Client: Which surface of the target does the binder cover?

Consultant: A mostly helical patch, mixing hydrophobic and polar side chains, on an Arsenicicoccus protein containing a transglycosylase SLT domain. All structures and binding effects here are computed predictions, not measurements.

Client: The target sequence is: MKTRLRALIEQVAAEHGVDRRLALAVGLQESGWRQDVTSHVGARGAMQVMPANARWASALAGRRLDLGDARDNVTAGVVILKQLQATAGSEDAAIGAYYQGLPSVTQRGMYRETRRYVASVKAHRSRM

The starting binder, our first parent sequence, is: MRKEIVKFLKKHKPEVVEAMVEYNKKNGGPEYTEDDFKERVEEVAKSKDPAAVRKILGMFGWAMFATGKDDEVAKEILELEKKVK

Predicted structure:
């Protein structure tokens, strides 16, 4: 089960030119590489994508993404990560914006909890 | 290229400001004002750092998509971002 999701994340990251270890680390942090997870605030699936961000992810991917589908969910997370790397100003800010939202990070900087999220993702990445 | 981006942002000021206002209210952010928008547009016009310009467009694009104010304006913001060098 985790092997299939891990392989899917690696494949999609490679297709979009995103570092495989970063994508895996975010997926591990968000869901433990499980598609059947929905948070209490409605974040969906392997990459914990909010439904409100599905339109953004779809625009980035150039096609409609169904967050209930494992491949589309992973694609959404990966294309969001890619866009954040281009627009957040640093790698730490890109990871932080995945958690906190880009406008929030840009206007307010990272919260303490966001900095902890970034550290956790980077720790996961270093073991991959 | 900067002139094109500035012109576009000024043309769509109502949509972008409304998106930022709604986004910040929903997400606990600061009250967004027309002066905030003006400062960001001036930064787009004057900045010698393409990354600073992409950061501004990225913020506006995210807010536009998250609030659904105007998906076509949001898509054009993404296209303008790609042109920044």
């Amino acid at each position: 089960m985790k092997t299939r999701l891990r392989a899917l994340i690696e494949q999609v990251a490679a297709e979009h030119g995103v570092d495989r270890r970063l994508a895996l680390a975010v997926g591990l942090q968000e869901s433990g590489w499980r598609q059947d997870v929905t948070s209490h605030v409605g974040a969906r699936g392997a990459m914990q994508v909010m439904p409100a961000n599905a339109r953004w992810a779809s625009a980035l991917a150039g096609r409609r993404l169904d967050l209930g589908d494992a491949r589309d969910n992973v694609t959404a997370g990966v294309v969001i990560l890619k866009q954040l790397q281009a627009t957040a100003g640093s790698e730490d800010a890109a990871i932080g914006a995945y958690y906190q939202g880009l406008p929030s990070v840009t206007q307010r900087g990272m919260y303490r909890e966001t900095r902890r999220y970034v550290a956790s993702v980077k720790a996961h990445r270093s073991r991959m | 290229m900067r002139k094109e981006i500035v012109k576009f942002l000024k043309k769509h000021k109502p949509e972008v400001v409304e998106a930022m206002v709604e986004y910040n209210k929903k997400n606990g952010g600061p009250e967004y004002t027309e002066d905030d928008f003006k400062e960001r547009v001036e930064e787009v016009a004057k900045s010698k750092d393409p990354a600073a310009v992409r950061k501004i467009l990225g913020m506006f694009g995210w807010a536009m998509f998250a609030t659904g104010k105007d998906d076509e304006v949001a898509k054009e913001i993404l296209e303008l971002e790609k042109k920044v060098k």

Does Arg54→Ala, in binder helix 3, improve predicted binding?

Consultant: No, it makes it far worse, with no reliable pose. The arginine only grazes target Ala86 and Thr87, so its contacts don't explain the loss.

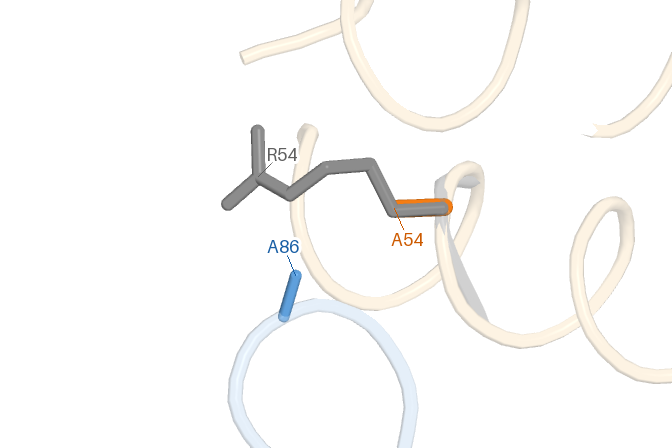
Arg54→Ala overlaid on the parent pose near target Ala86, with the old side chain gray, the new one orange and the target blue. Dashes in these pictures mark polar contacts in a single prediction; the text counts only contacts that most of the models share.

Client: Is Asp71→Asn, in helix 4, predicted to bind more strongly?

Consultant: No, more weakly, and its placement is uncertain. Asp71 forms a salt bridge with target Arg55. Asparagine is similar in size but neutral, so the charge probably matters.

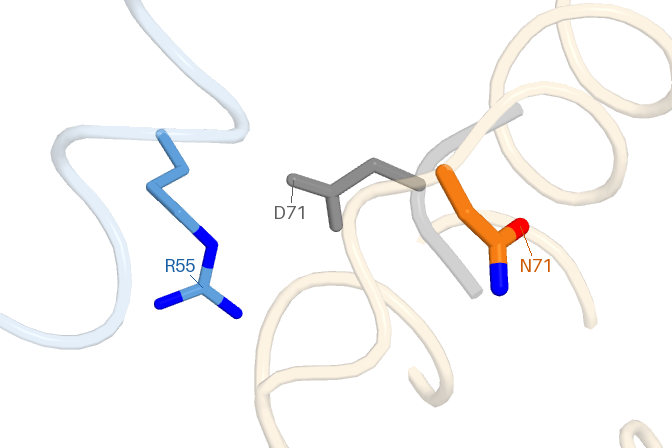
Asp71→Asn overlaid on the parent pose near target Arg55.

Client: Would Met59→Tyr with Asp71→Gln make the binder better?

Consultant: Probably not; it looks far worse, with no dependable pose. Met59, in helix 3, lies against target Pro103, Thr106 and Gln107, where a rigid ring may fit poorly. Glutamine also forfeits the salt bridge, so either could be responsible.

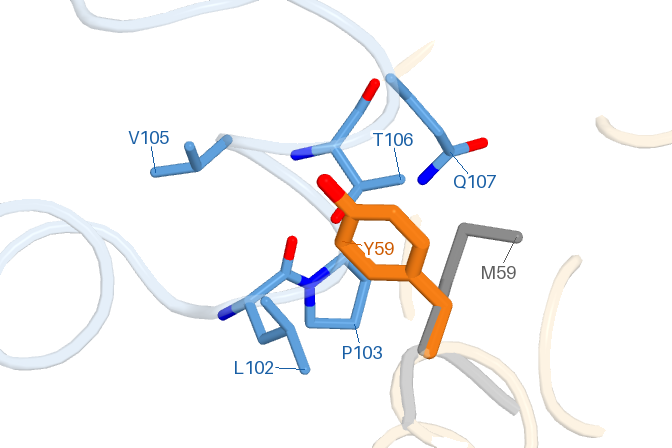
Met59→Tyr overlaid on the parent pose near target Pro103, Thr106 and Gln107.

Client: Does Phe65→Leu, in helix 3, improve predicted binding?

Consultant: No, it makes it far worse, and docking becomes uncertain. Phe65 rests on target Trp56 and Ala59, with a backbone hydrogen bond to target Arg55. Leucine may lack the broad, flat face this spot needs.

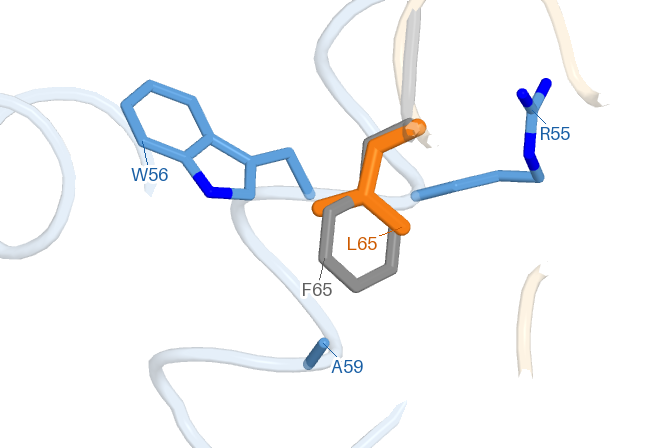
Phe65→Leu overlaid on the parent pose near target Arg55, Trp56 and Ala59.

Client: Is Lys55→Arg, in binder helix 3, predicted to bind more strongly?

Consultant: Yes, it appears to. Lysine leans on target Thr106, whereas arginine lies against Thr87 and Ala88, and binder Glu81 gains a hydrogen bond to Thr87. The charge is unchanged, so arginine's reach and flat tip may be what help. This mutant becomes the parent sequence.

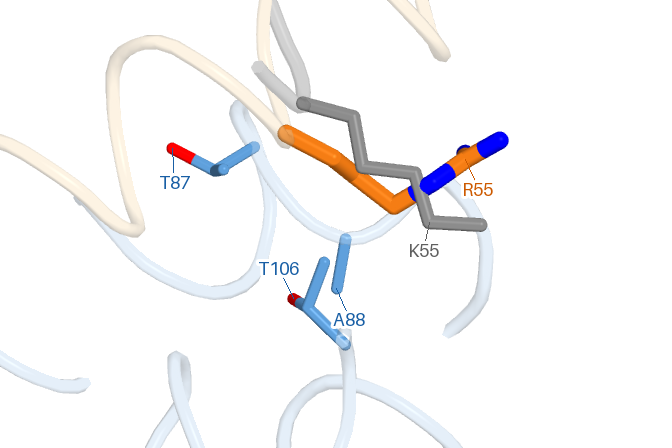
Lys55→Arg with target Thr87, Ala88 and Thr106.

Client: Would Phe65→Leu make this new parent better?

Consultant: Probably not; it again looks far worse and has no reliable pose. Here the ring also lies against target Arg55, alongside Trp56 and Ala59, and leucine presumably covers them less well.

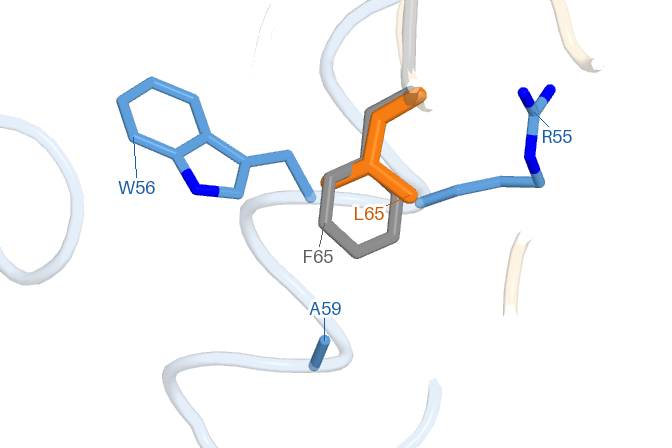
Phe65→Leu overlaid on the parent pose near target Arg55, Trp56 and Ala59.

Client: Does Gly28→Gln with Gly58→Phe improve predicted binding?

Consultant: No, it makes it far worse. Loop position 28 keeps its backbone hydrogen bond to target Arg108. In helix 3, Gly58 hardly meets the target, while phenylalanine presses on Trp56, Gln83, Leu84, Thr87 and Leu102. However, binder Phe65 loses target Ala59, and binder Leu78 loses target Leu60. The ring may wedge the surfaces apart, though neither substitution appears alone.

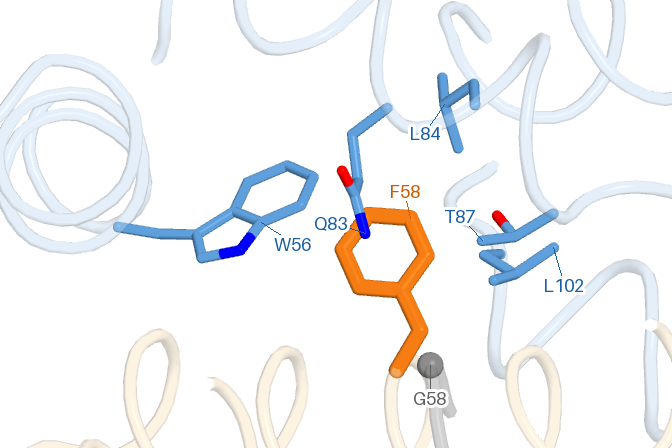
Gly58→Phe with target Trp56, Gln83, Leu84, Thr87 and Leu102.

Client: Is Arg40→Tyr, in helix 2, predicted to bind more strongly?

Consultant: No, far more weakly, with no trustworthy placement. Arg40 has no lasting contact with the target, so the interface offers no explanation.

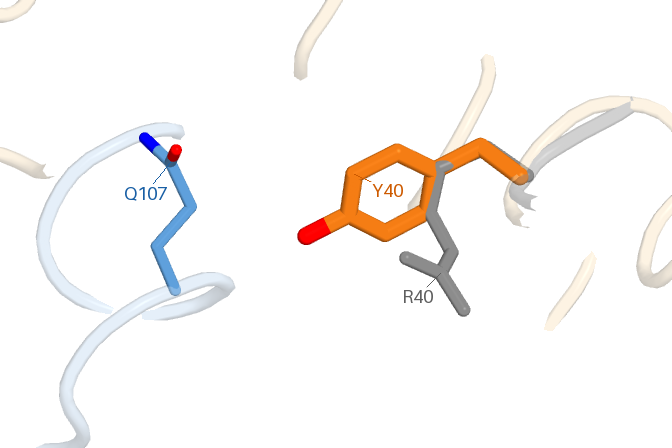
Arg40→Tyr overlaid on the parent pose near target Gln107.

Client: Would Glu15→Ser with Glu81→Ile make the binder better?

Consultant: Probably, yes. Position 15, in helix 1, makes no steady target contact either way. In helix 4, Ile81 gives up glutamate's hydrogen bonds to target Gln83 and Thr87 but still rests on Thr87, which binder Arg54 now joins. Isoleucine may suit threonine's methyl group, though the credit can't be divided. Both substitutions enter the parent sequence.

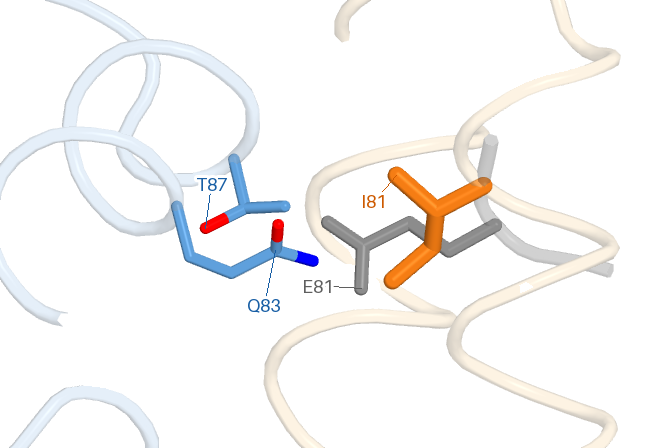
Glu81→Ile with target Gln83 and Thr87.

Client: Does Met59→Ser with Phe65→Leu improve predicted binding?

Consultant: No, it makes it far worse. Serine keeps target Pro103 and hydrogen-bonds to Thr106, but loses Gln107. Leucine keeps the backbone bond and target Trp56, but loses Ala59. Since Phe65→Leu is already costly alone, serine's effect is unclear.

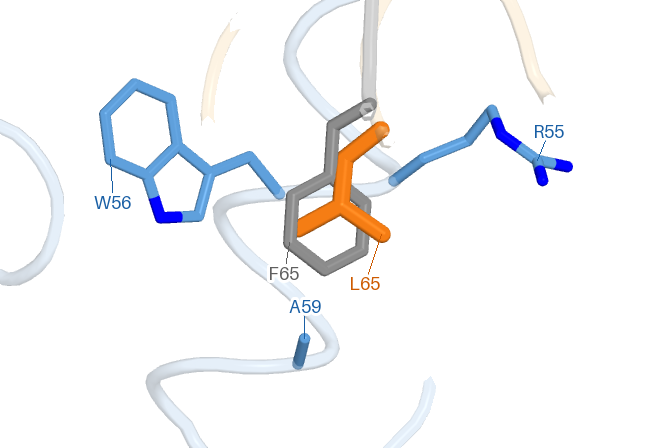
Phe65→Leu with target Arg55, Trp56 and Ala59.

Client: Is Arg54→Tyr predicted to bind more strongly?

Consultant: No, far more weakly. In this parent, Arg54 hydrogen-bonds to the backbone of target Ala86 and lies against Thr87. Tyrosine retains only the Thr87 contact, suggesting that packing alone is insufficient.

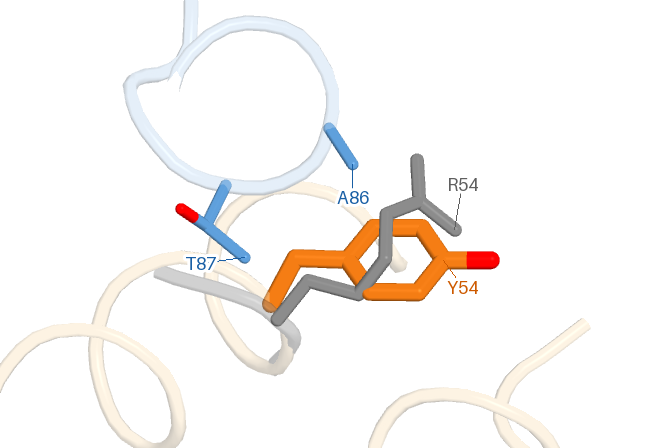
Arg54→Tyr with target Ala86 and Thr87.

Client: Would Gly68→Ala, in a binder loop, make the binder better?

Consultant: Probably not; it looks unchanged. Both residues only brush target Arg55, so the added methyl seems to have little to grip. The parent keeps glycine.

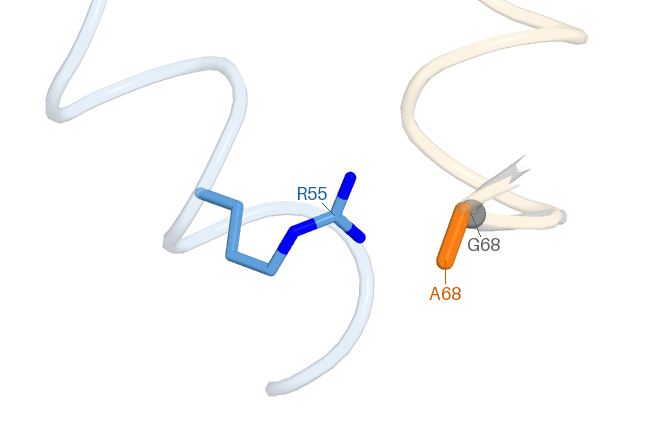
Gly68→Ala with target Arg55.

Client: Does Lys75→Asn with Ile81→Met, both in helix 4, improve predicted binding?

Consultant: No, it makes it worse. Position 75 just skims target Ala59 either way. Methionine only grazes target Gln83 and Thr87, and binder Arg54 loses its packing on Thr87. Looser contact there may outweigh small gains elsewhere, but Asn75 could contribute too.

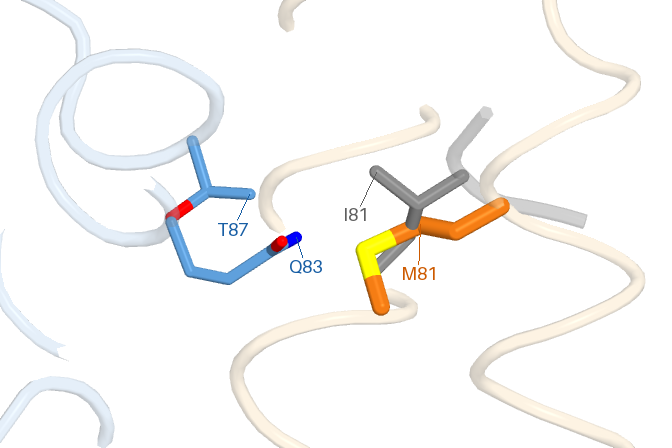
Ile81→Met with target Gln83 and Thr87.

Client: Is Ala63→Val, in helix 3, predicted to bind more strongly?

Consultant: No, it appears comparable. Valine settles against target Pro103, which alanine scarcely reaches, and binder Arg55 gains target Thr106. But binder Leu78 leaves target Trp56, so the changes may cancel. Alanine stays.

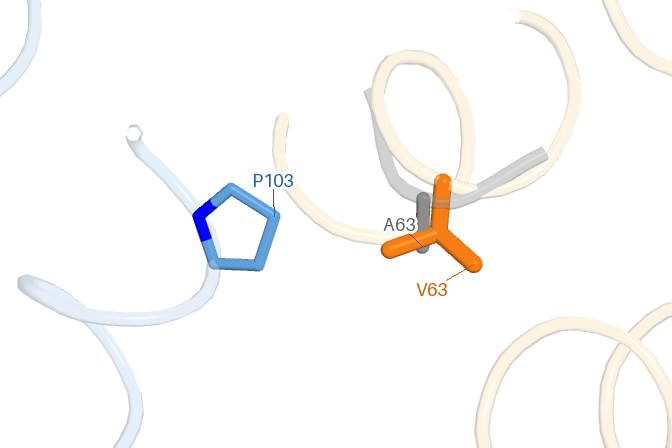
Ala63→Val with target Pro103.

Client: Would Arg54→Gln make the binder better?

Consultant: Probably not; it looks far worse. Glutamine still meets target Thr87 but misses the backbone of Ala86. With alanine and tyrosine also faring badly, arginine's length and charge together seem important.

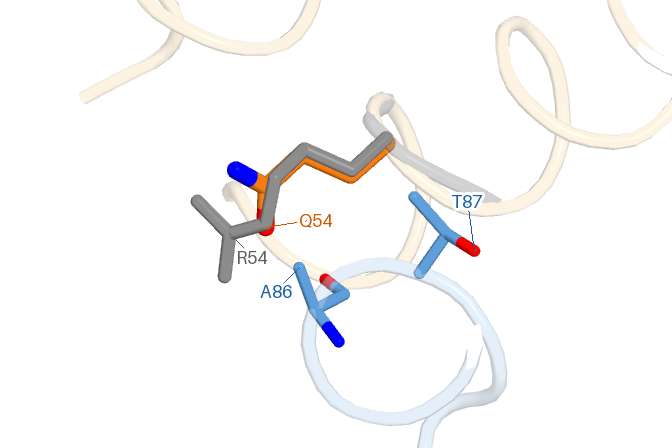
Arg54→Gln with target Ala86 and Thr87.

Client: Does Arg40→Tyr with Trp62→Gln improve predicted binding?

Consultant: Yes, greatly. Tyr40 only brushes target Thr106 and Gln107. In helix 3, Trp62 spans target Trp56, Leu84, Gly101, Leu102 and Pro103. Glutamine keeps Trp56 and Pro103 and hydrogen-bonds to the backbone of Leu102. Binder Arg55 also gains a backbone-to-backbone bond with target Thr87, so a slimmer residue at 62 may let the helix seat better. Arg40→Tyr alone fares very badly in an earlier parent, which points toward Gln62, but the two may depend on each other. Both are kept.

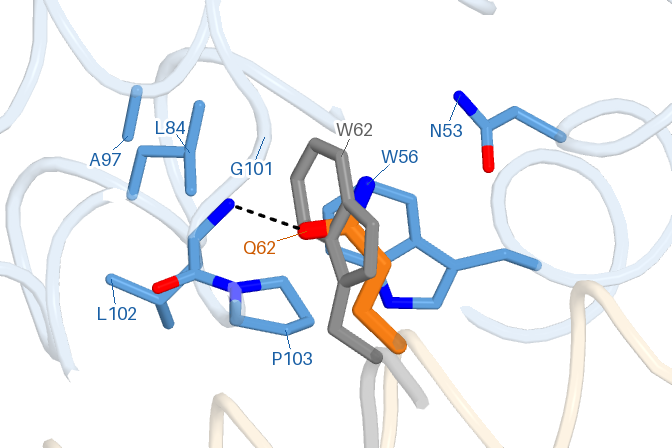
Trp62→Gln with target Trp56, Leu84, Gly101, Leu102 and Pro103.

Client: Which design is best overall?

Consultant: That last mutant, which carries Glu15→Ser, Arg40→Tyr, Lys55→Arg, Trp62→Gln and Glu81→Ile. It is predicted to bind far better than the start, with a confidently modelled interface.

Its sequence is: MRKEIVKFLKKHKPSVVEAMVEYNKKNGGPEYTEDDFKEYVEEVAKSKDPAAVRRILGMFGQAMFATGKDDEVAKEILELIKKVK

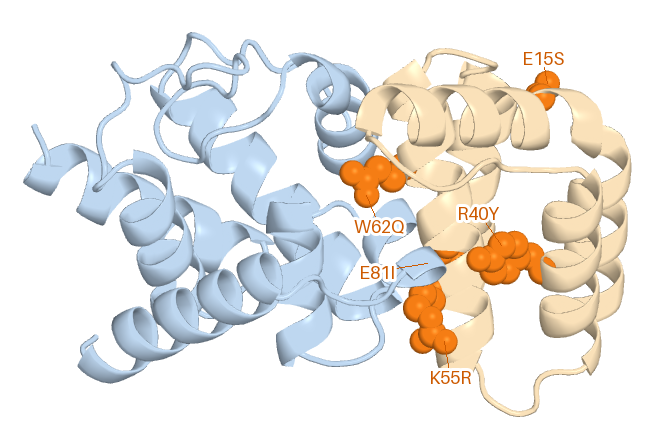
The final complex, with the target pale blue, the binder pale orange and side chains that differ from the start as orange spheres.

Client: What does this target want from a binder?

Consultant: The predictions favor an aromatic ring at binder position 65, over target Trp56 and Ala59, and a negative charge at 71, facing target Arg55. Around target Ala86 and Thr87, they favor arginines at 54 and 55. They also favor branched, hydrophobic Ile81 and hydrogen-bonding Gln62, though each arrives with a partner substitution.

Binder Met59 covers target Pro103, Thr106 and Gln107, and is replaced only in pairs. Binder Tyr23, Asn24, Gly28 and Pro30 hold the stretch from target Pro103 to Arg108, and binder Leu78 covers target Ala59 and Leu60, but none is varied alone.

The predictions argue against replacing Arg54, neutralizing Asp71, putting leucine at 65 and, less certainly, adding bulk at 58. Slightly larger side chains at 63 or 68 bring no expected gain.